The target was a MarR-type helix-turn-helix protein, a member of a family best known as bacterial transcriptional regulators.

Target sequence: MTNSVPSPRAQLSSGLLVAARQWQRLADQAFAEFGLSSACTGPLLMIGRSGGGIRQVALAQQLGMEGPSLVRLLDKLCAQALVRREADSSDRRANQLWLTDAGQTLVGRIEIRLDALRAEVFGALSEAQVQVVLTLWEQIAQAHARLSQSD

Starting sequence of the 91-residue minibinder: MALSPEEAREVFREEAREAARLGRGDKALSGMSPEELEREFGEAVGGAGLTPEQARRAFDLALYNAEQALNPNAEVFLQQLRITVKVYREQ

In silico complex, binder last:
């Protein structure tokens, strides 16, 4: 009899989707004072973490995002003076994306707020409990890689 | 109270050892000697008015952010660290 085994696996998949949306709402609430939507936060944080200018194509690939959608978000970030575009010295047709000084300060505040949110939400979990969840995410990533490989 | 540069270096040593125990930091702390990175951490954090707990959180957050970078290395770690320290000082 395997009736109970399929039920827990179904709960994992549906629960993951619900939890992701709930986490997003918590993040949106936490960032309301910064005037930044969750849609802009991913791009902003990744530009900040790049260690140097990142090309827009590379950013889109890292975010799993279509180019036109990313352009709209970058235009918003540029209009807010958080991001600037700079011509790549090695390829004038490829712009690099950089944080402004204001963007760096905002990213720093966001990162500290995220750290506090993670402590608030996940702080009661043991290291072992966290590791089990990380293993789940690794299994999904591996399956995605295998099943997405085709001619 | 506020950490001295040497007390900040001690925080770095403790946190780097814990990171290594957890299998973290191989890439994000690479590209610079451990001695130079410890010194840079001590200079960035020491005398900045951070408590020991703030220094530990700054290390962990900088490591996490550097691990998410396209090209993780010690320079990205230090860049992230300096931003975090600056924000703590302004609070």
């Amino acid at each position: 009899m395997t009736n109970s085994v399929p039920s827990p696996r179904a709960q994992l998949s549906s629960g993951l989707l619900v939890a992701a949306r709930q986490w997003q709402r918590l993040a949106d609430q936490a960032f309301a004072e910064f005037g930044l939507s969750s849609a802009c936060t991913g791009p902003l944080l990744m530009i900040g973490r790049s260690g140097g200018g990142i090309r827009q194509v590379a950013l889109a690939q890292q975010l799993g995002m279509e180019g036109p959608s990313l352009v709209r978000l970058l235009d918003k970030l540029c209009a807010q003076a958080l991001v600037r575009r700079e011509a790549d010295s090695s390829d004038r047709r490829a712009n690099q994306l950089w944080l402004t000084d204001a963007g760096q300060t905002l990213v720093g505040r966001i990162e500290i707020r995220l750290d506090a949110l993670r402590a608030e939400v996940f702080g009661a979990l043991s290291e072992a409990q966290v590791q089990v969840v990380l293993t789940l995410w690794e299994q999904i990533a591996q399956a995605h890689a295998r099943l997405s490989q085709s001619d | 109270m506020a950490l001295s540069p040497e007390e900040a270096r001690e925080v770095f040593r403790e946190e780097a050892r814990e990171a290594a125990r957890l299998g973290r930091g191989d890439k994000a702390l690479s590209g610079m000697s451990p001695e130079e990175l410890e010194r840079e951490f001590g200079e960035a954090v020491g005398g900045a008015g951070l408590t020991p707990e703030q220094a530990r959180r700054a290390f962990d957050l900088a490591l996490y952010n550097a691990e998410q970078a396209l090209n993780p290395n010690a320079e990205v770690f230090l860049q992230q660290l300096r931003i975090t320290v600056k924000v703590y000082r302004e609070q």

The site comprised a helical face of the target, from Gln104 to Arg118, together with Glu127 and the stretch from Gly48 to Ile54, where another helix turns into a strand. The starting binder met this surface mainly through helices 3 and 4. All structures and binding effects described here were computed, and none has been tested by experiment.

## Variant 1: Ala74Pro

The replacement Ala74Pro, in binder helix 4, was favored by the calculation over the starting design and became the running best. Neither residue made steady contact with the target, but binder Ala69 gained packing against target Ser50. Proline restricts the backbone and may have helped to position the preceding loop.

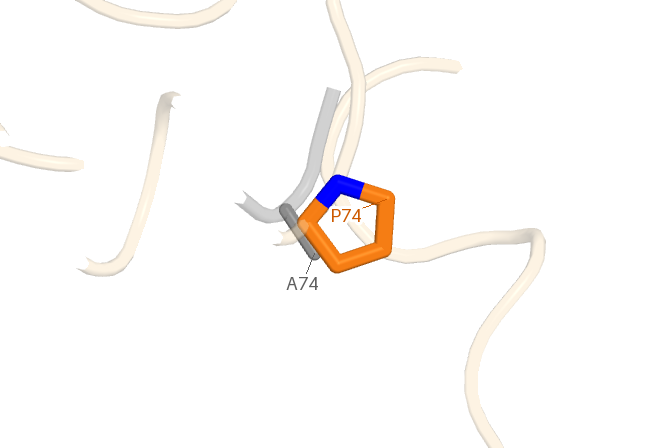
Ala74Pro, with the old side chain gray and the new one orange; target residues, blue in other close-ups, are too distant to appear. Only one of the repeated predictions is pictured each time, with dashes for its possible hydrogen bonds; some don't hold up in repeat predictions, and the text doesn't count them.

## Variant 2: Leu70Phe

Leu70Phe, in the loop between binder helices 3 and 4, was predicted to bind more weakly. Leucine had packed against target Ile54, whereas phenylalanine only grazed target Ser50 and Gln62. The rigid ring apparently fitted less well than the branched leucine, which was retained.

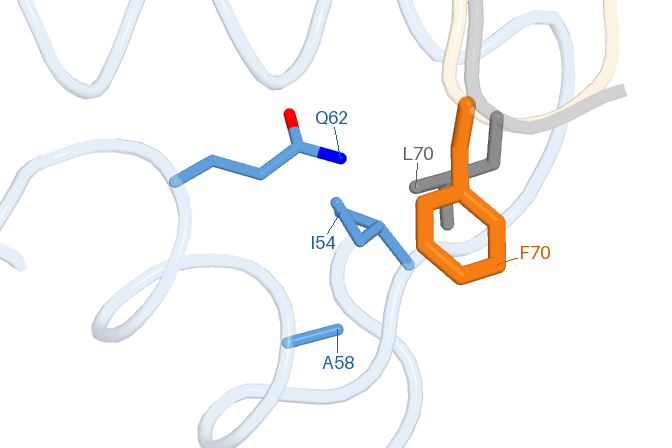
Leu70Phe beside target Ile54, Ala58 and Gln62.

## Variant 3: Ala69Ser

Ala69Ser, in the same loop, was disfavored and set aside. Both residues packed against target Ser50, so the local contacts offered no explanation. Binder Val76, however, lost its packing against target Gly51, suggesting a small shift around the loop.

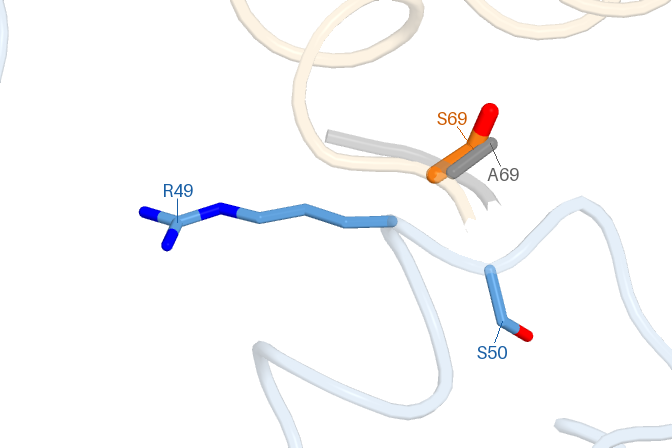
Ala69Ser with target Arg49 and Ser50.

## Variant 4: Glu90Arg

With Glu90Arg in helix 4, predicted binding weakened, and the running best stood. Either side chain made only marginal contact with target Thr105, while binder Leu70 lost its packing against target Ile54. Reversing the charge near target Arg109 may have introduced repulsion.

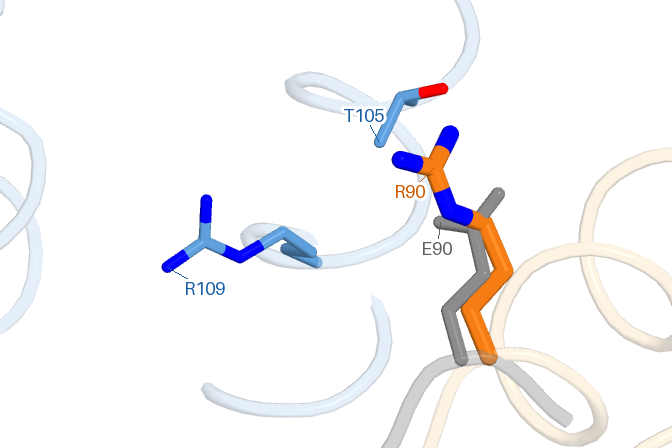
Glu90Arg near target Thr105 and Arg109.

## Variant 5: Leu70Arg and Tyr88Phe

Combining Leu70Arg in the loop with Tyr88Phe in helix 4 was strongly disfavored, and neither was kept. Arginine exchanged leucine's packing against target Ile54 for glancing contacts with Ser50, Ile54 and Ala58, while Phe88 still met target Ile112. Binder Asn65, Ala69 and Val76 also lost packing against target Arg49, Ser50 and Gly51, respectively. These losses suggested a disturbed loop, although the two replacements could not be separated.

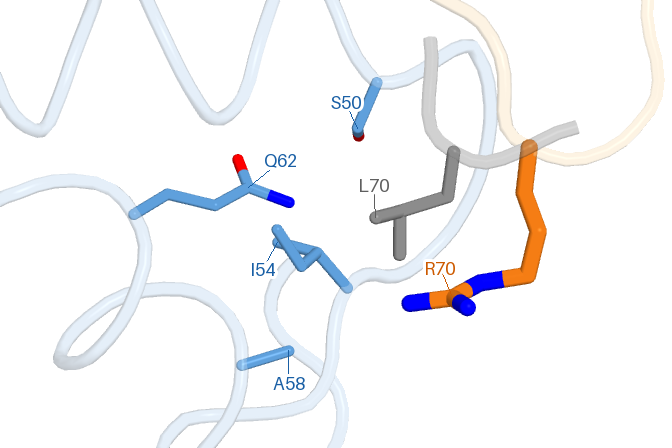
Leu70Arg with target Ser50, Ile54, Ala58 and Gln62.

## Variant 6: Gln80Lys

Gln80Lys, in helix 4, was predicted to bind more tightly and was carried forward with Pro74. Lysine preserved glutamine's hydrogen bond to the backbone of target Gly48. Binder Ala69 and Leu70 gained backbone-to-backbone hydrogen bonds with target Arg49 and Ser50, respectively, although binder Asn65, Ala69 and Val76 lost packing in that region. A charged amine suits the exposed carbonyls at the end of a helix, which, with the new backbone pairing, could explain the gain.

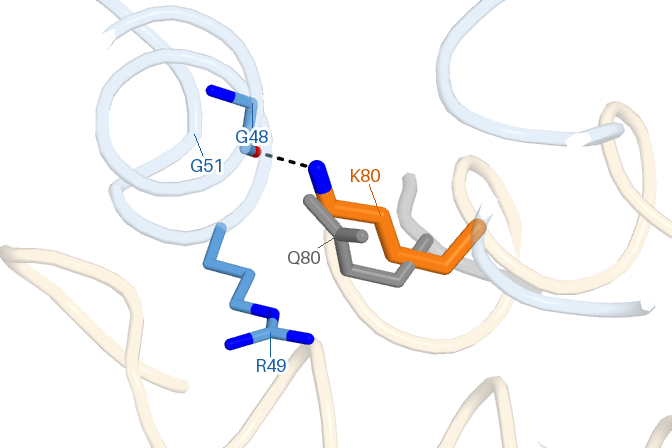
Gln80Lys beside target Gly48, Arg49 and Gly51.

## Variant 7: Asp60Tyr and Lys80Trp

Asp60Tyr in helix 3 and Lys80Trp in helix 4 were together disfavored and were dropped. Tyrosine removed a negative charge close to target Asp115 but scarcely touched that residue. Tryptophan packed against target Gly48 and Val107 without lysine's hydrogen bond, and binder Leu61 lost contact with target Glu111. The lost interactions may have outweighed any relief of repulsion.

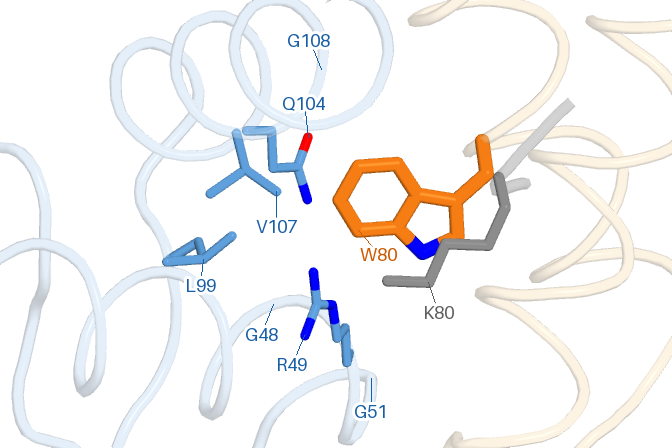
Lys80Trp among target residues including Gly48, Gln104 and Val107.

## Variant 8: Pro5Arg

Pro5Arg, in helix 1, left predicted binding essentially unchanged and was not adopted. Neither residue engaged the target steadily, consistent with a position outside the interface.

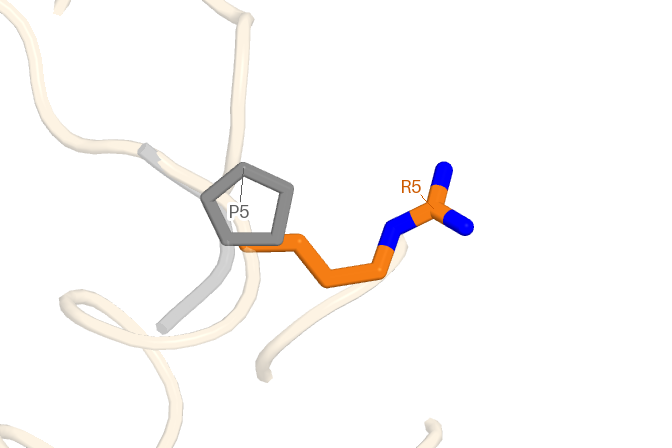
Pro5Arg, with no target residue near enough to be drawn.

## Variant 9: Ala69Ser and Thr84Phe

Pairing Ala69Ser in the loop with Thr84Phe in helix 4 was favored, and both entered the running best. Threonine had packed only against target Ile112, whereas phenylalanine also reached Gly108 and Glu111. Binder Asn65 gained a hydrogen bond to target Glu111. Ser69 lost alanine's backbone hydrogen bond with target Arg49 and merely brushed that segment.

A helical glycine leaves room for a flat ring, and Ala69Ser alone had been disfavored in an earlier background. Phe84 was therefore the likelier source of the gain, though it was not introduced alone.

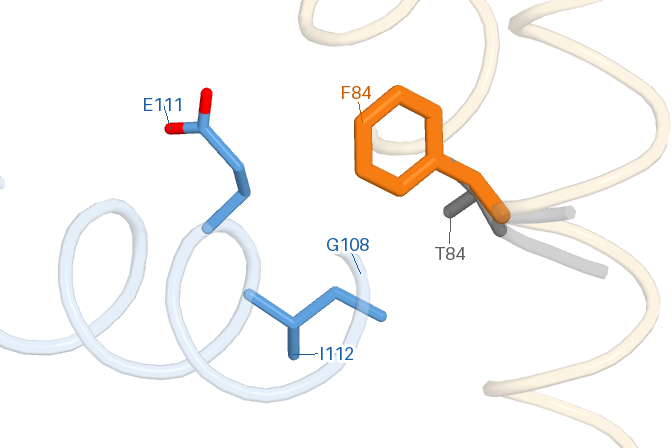
Thr84Phe against target Gly108, Glu111 and Ile112.

## Variant 10: Lys80Val

The Lys80Val variant was predicted to bind much more weakly, so lysine stayed. Valine, short and without a side-chain donor, lost the hydrogen bond to target Gly48 and only skimmed that region. The backbone bond between binder Leu70 and target Ser50 also disappeared as Leu70 gained contact with target Gln62, and binder Asn65 switched from target Glu111 to Arg49. Lysine thus appeared to support contacts beyond its own.

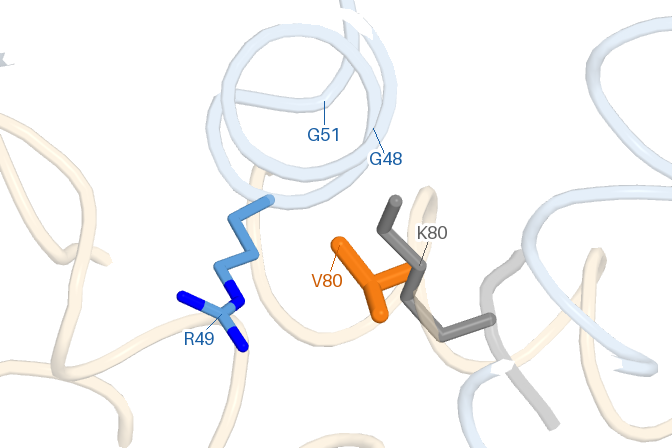
Lys80Val near target Gly48, Arg49 and Gly51.

## Variant 11: Phe84Val

Phe84Val was strongly disfavored by the calculation and was discarded. Valine kept contact with target Ile112 but not with Gly108 or Glu111, and binder Asn65 lost its hydrogen bond to the latter. Its footprint resembled that of the original threonine, suggesting that this position needed reach as well as hydrophobicity.

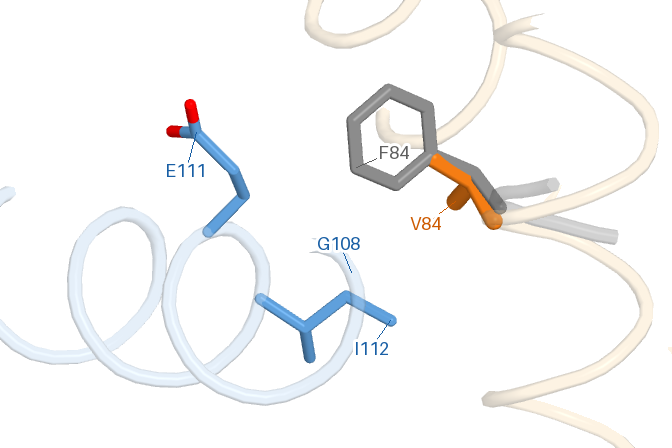
Phe84Val with target Gly108, Glu111 and Ile112.

## Variant 12: Ser69Arg and Lys80Ala

Together, Ser69Arg and Lys80Ala greatly weakened predicted binding, and neither was retained. Arg69 packed against target Gly51, but Ala80 lost the bond to target Gly48 and made no steady contact. The hydrogen bonds from binder Asn65 to target Glu111 and from binder Leu70 to target Ser50 vanished too. The resemblance to Lys80Val pointed to the missing lysine, without excluding a cost from arginine.

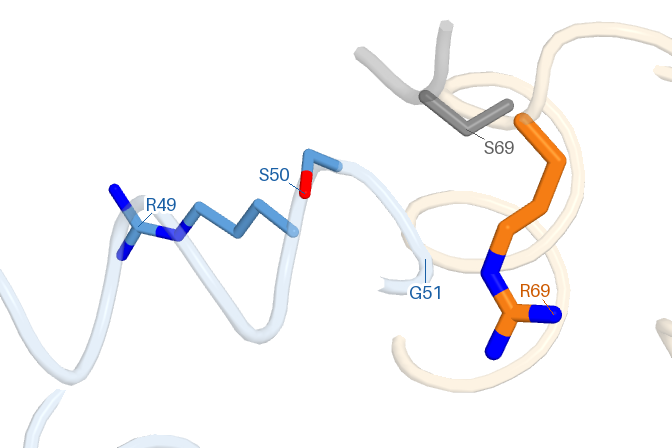
Ser69Arg beside target Arg49, Ser50 and Gly51.

## Variant 13: Tyr88Phe

On its own, Tyr88Phe was disfavored, and tyrosine remained. Both rings packed against target Ile112, but binder Asn65 lost its hydrogen bond to target Glu111. The hydroxyl may have contributed indirectly; the contacts did not reveal how.

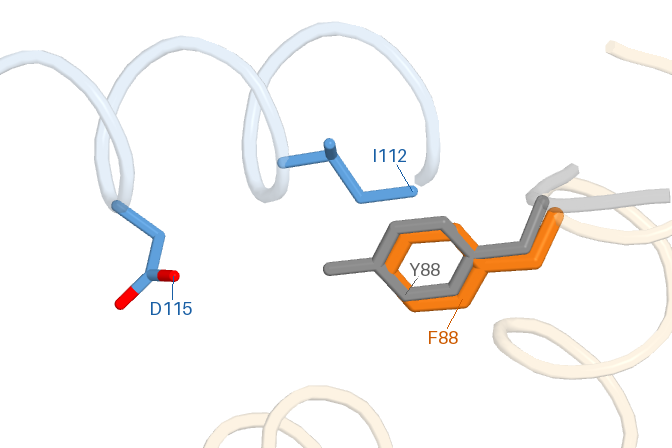
Tyr88Phe near target Ile112 and Asp115.

## Variant 14: Leu61Lys

Leu61Lys, in helix 3, was predicted to bind far more weakly and was rejected. Leucine had packed against target Glu111, Ile112 and Asp115, whereas the lysine variant could not be placed reliably on the target. Despite the neighboring acids, this position probably required nonpolar packing, which a charged side chain would disrupt.

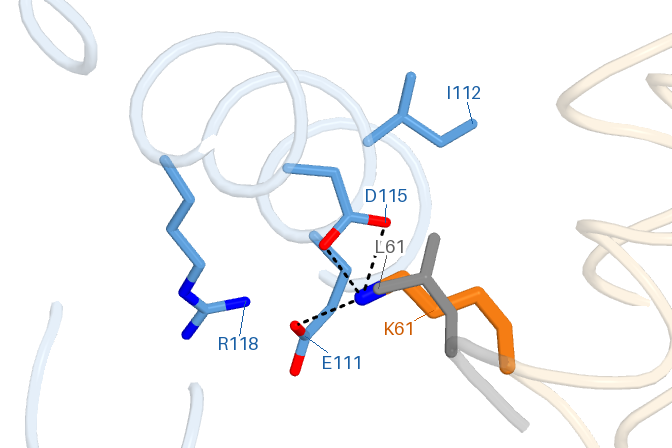
Leu61Lys with target Glu111, Ile112, Asp115 and Arg118.

## Variant 15: Ser69His

Ser69His made no appreciable difference in the calculation, so the running best kept serine. Histidine packed against target Ser50 and Gly51, which serine had only grazed. Closer contact at this loop position evidently brought no net benefit.

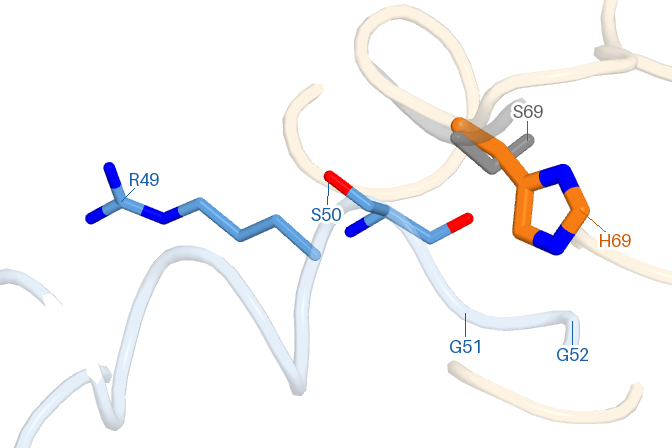
Ser69His beside target Arg49, Ser50, Gly51 and Gly52.

## Variant 16: Phe84Trp

Phe84Trp was heavily disfavored, leaving phenylalanine in place. No dependable model of the complex emerged, so tryptophan's contacts could not be assigned. Its larger ring system may have exceeded the space that phenylalanine filled over target Gly108, Glu111 and Ile112.

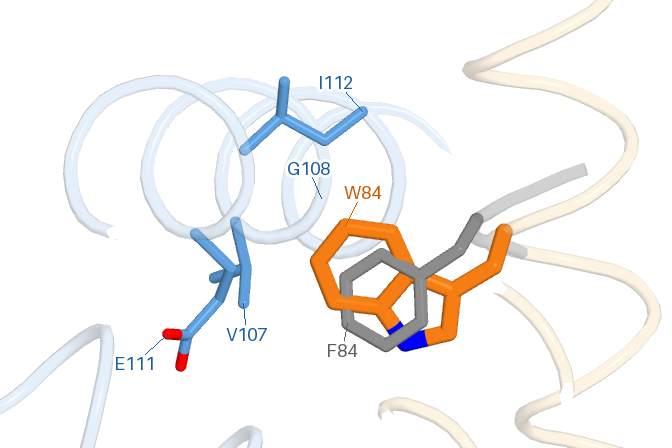
Phe84Trp with target Val107, Gly108, Glu111 and Ile112.

## The final design and the target's preferences

The best design overall was variant 9, which carried Ala69Ser, Ala74Pro, Gln80Lys and Thr84Phe. It was predicted to bind far more tightly than the starting design, with a confidently modeled interface.

Final sequence: MALSPEEAREVFREEAREAARLGRGDKALSGMSPEELEREFGEAVGGAGLTPEQARRAFDLALYNAEQSLNPNPEVFLQKLRIFVKVYREQ

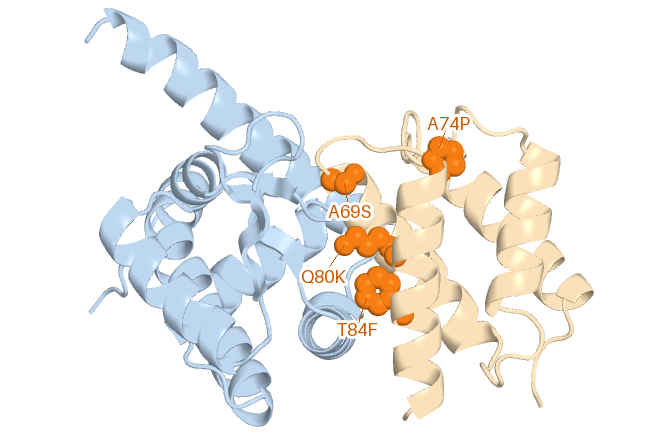
The final complex, with the target pale blue, the binder pale orange and the side chains that differ from the start as orange spheres.

The predictions favored a nonpolar core around target Ile112, formed by binder Leu61, Phe84, Val87 and Tyr88, with a phenylalanine-sized ring over target Gly108. They also favored a long hydrogen-bond donor at binder position 80, best supplied by lysine, directed at the backbone of target Gly48. Nearby, binder Leu70 paired with the backbone of target Ser50 and packed against Ile54, while binder Pro74 helped without steady contact. Salt bridges from binder Arg21, Arg57 and Glu90 to target Glu127, Asp115 and Arg109, respectively, surrounded these contacts, although only position 90 was varied.

On the binder, the calculations argued against lysine at position 61, phenylalanine at 70, short nonpolar residues at 80, either valine or tryptophan at 84, removal of the hydroxyl at 88 and charge reversal at 90. Overall, they favored closely fitted hydrophobic side chains on the target's helical face and hydrogen bonds to its exposed backbone at Gly48 and Ser50.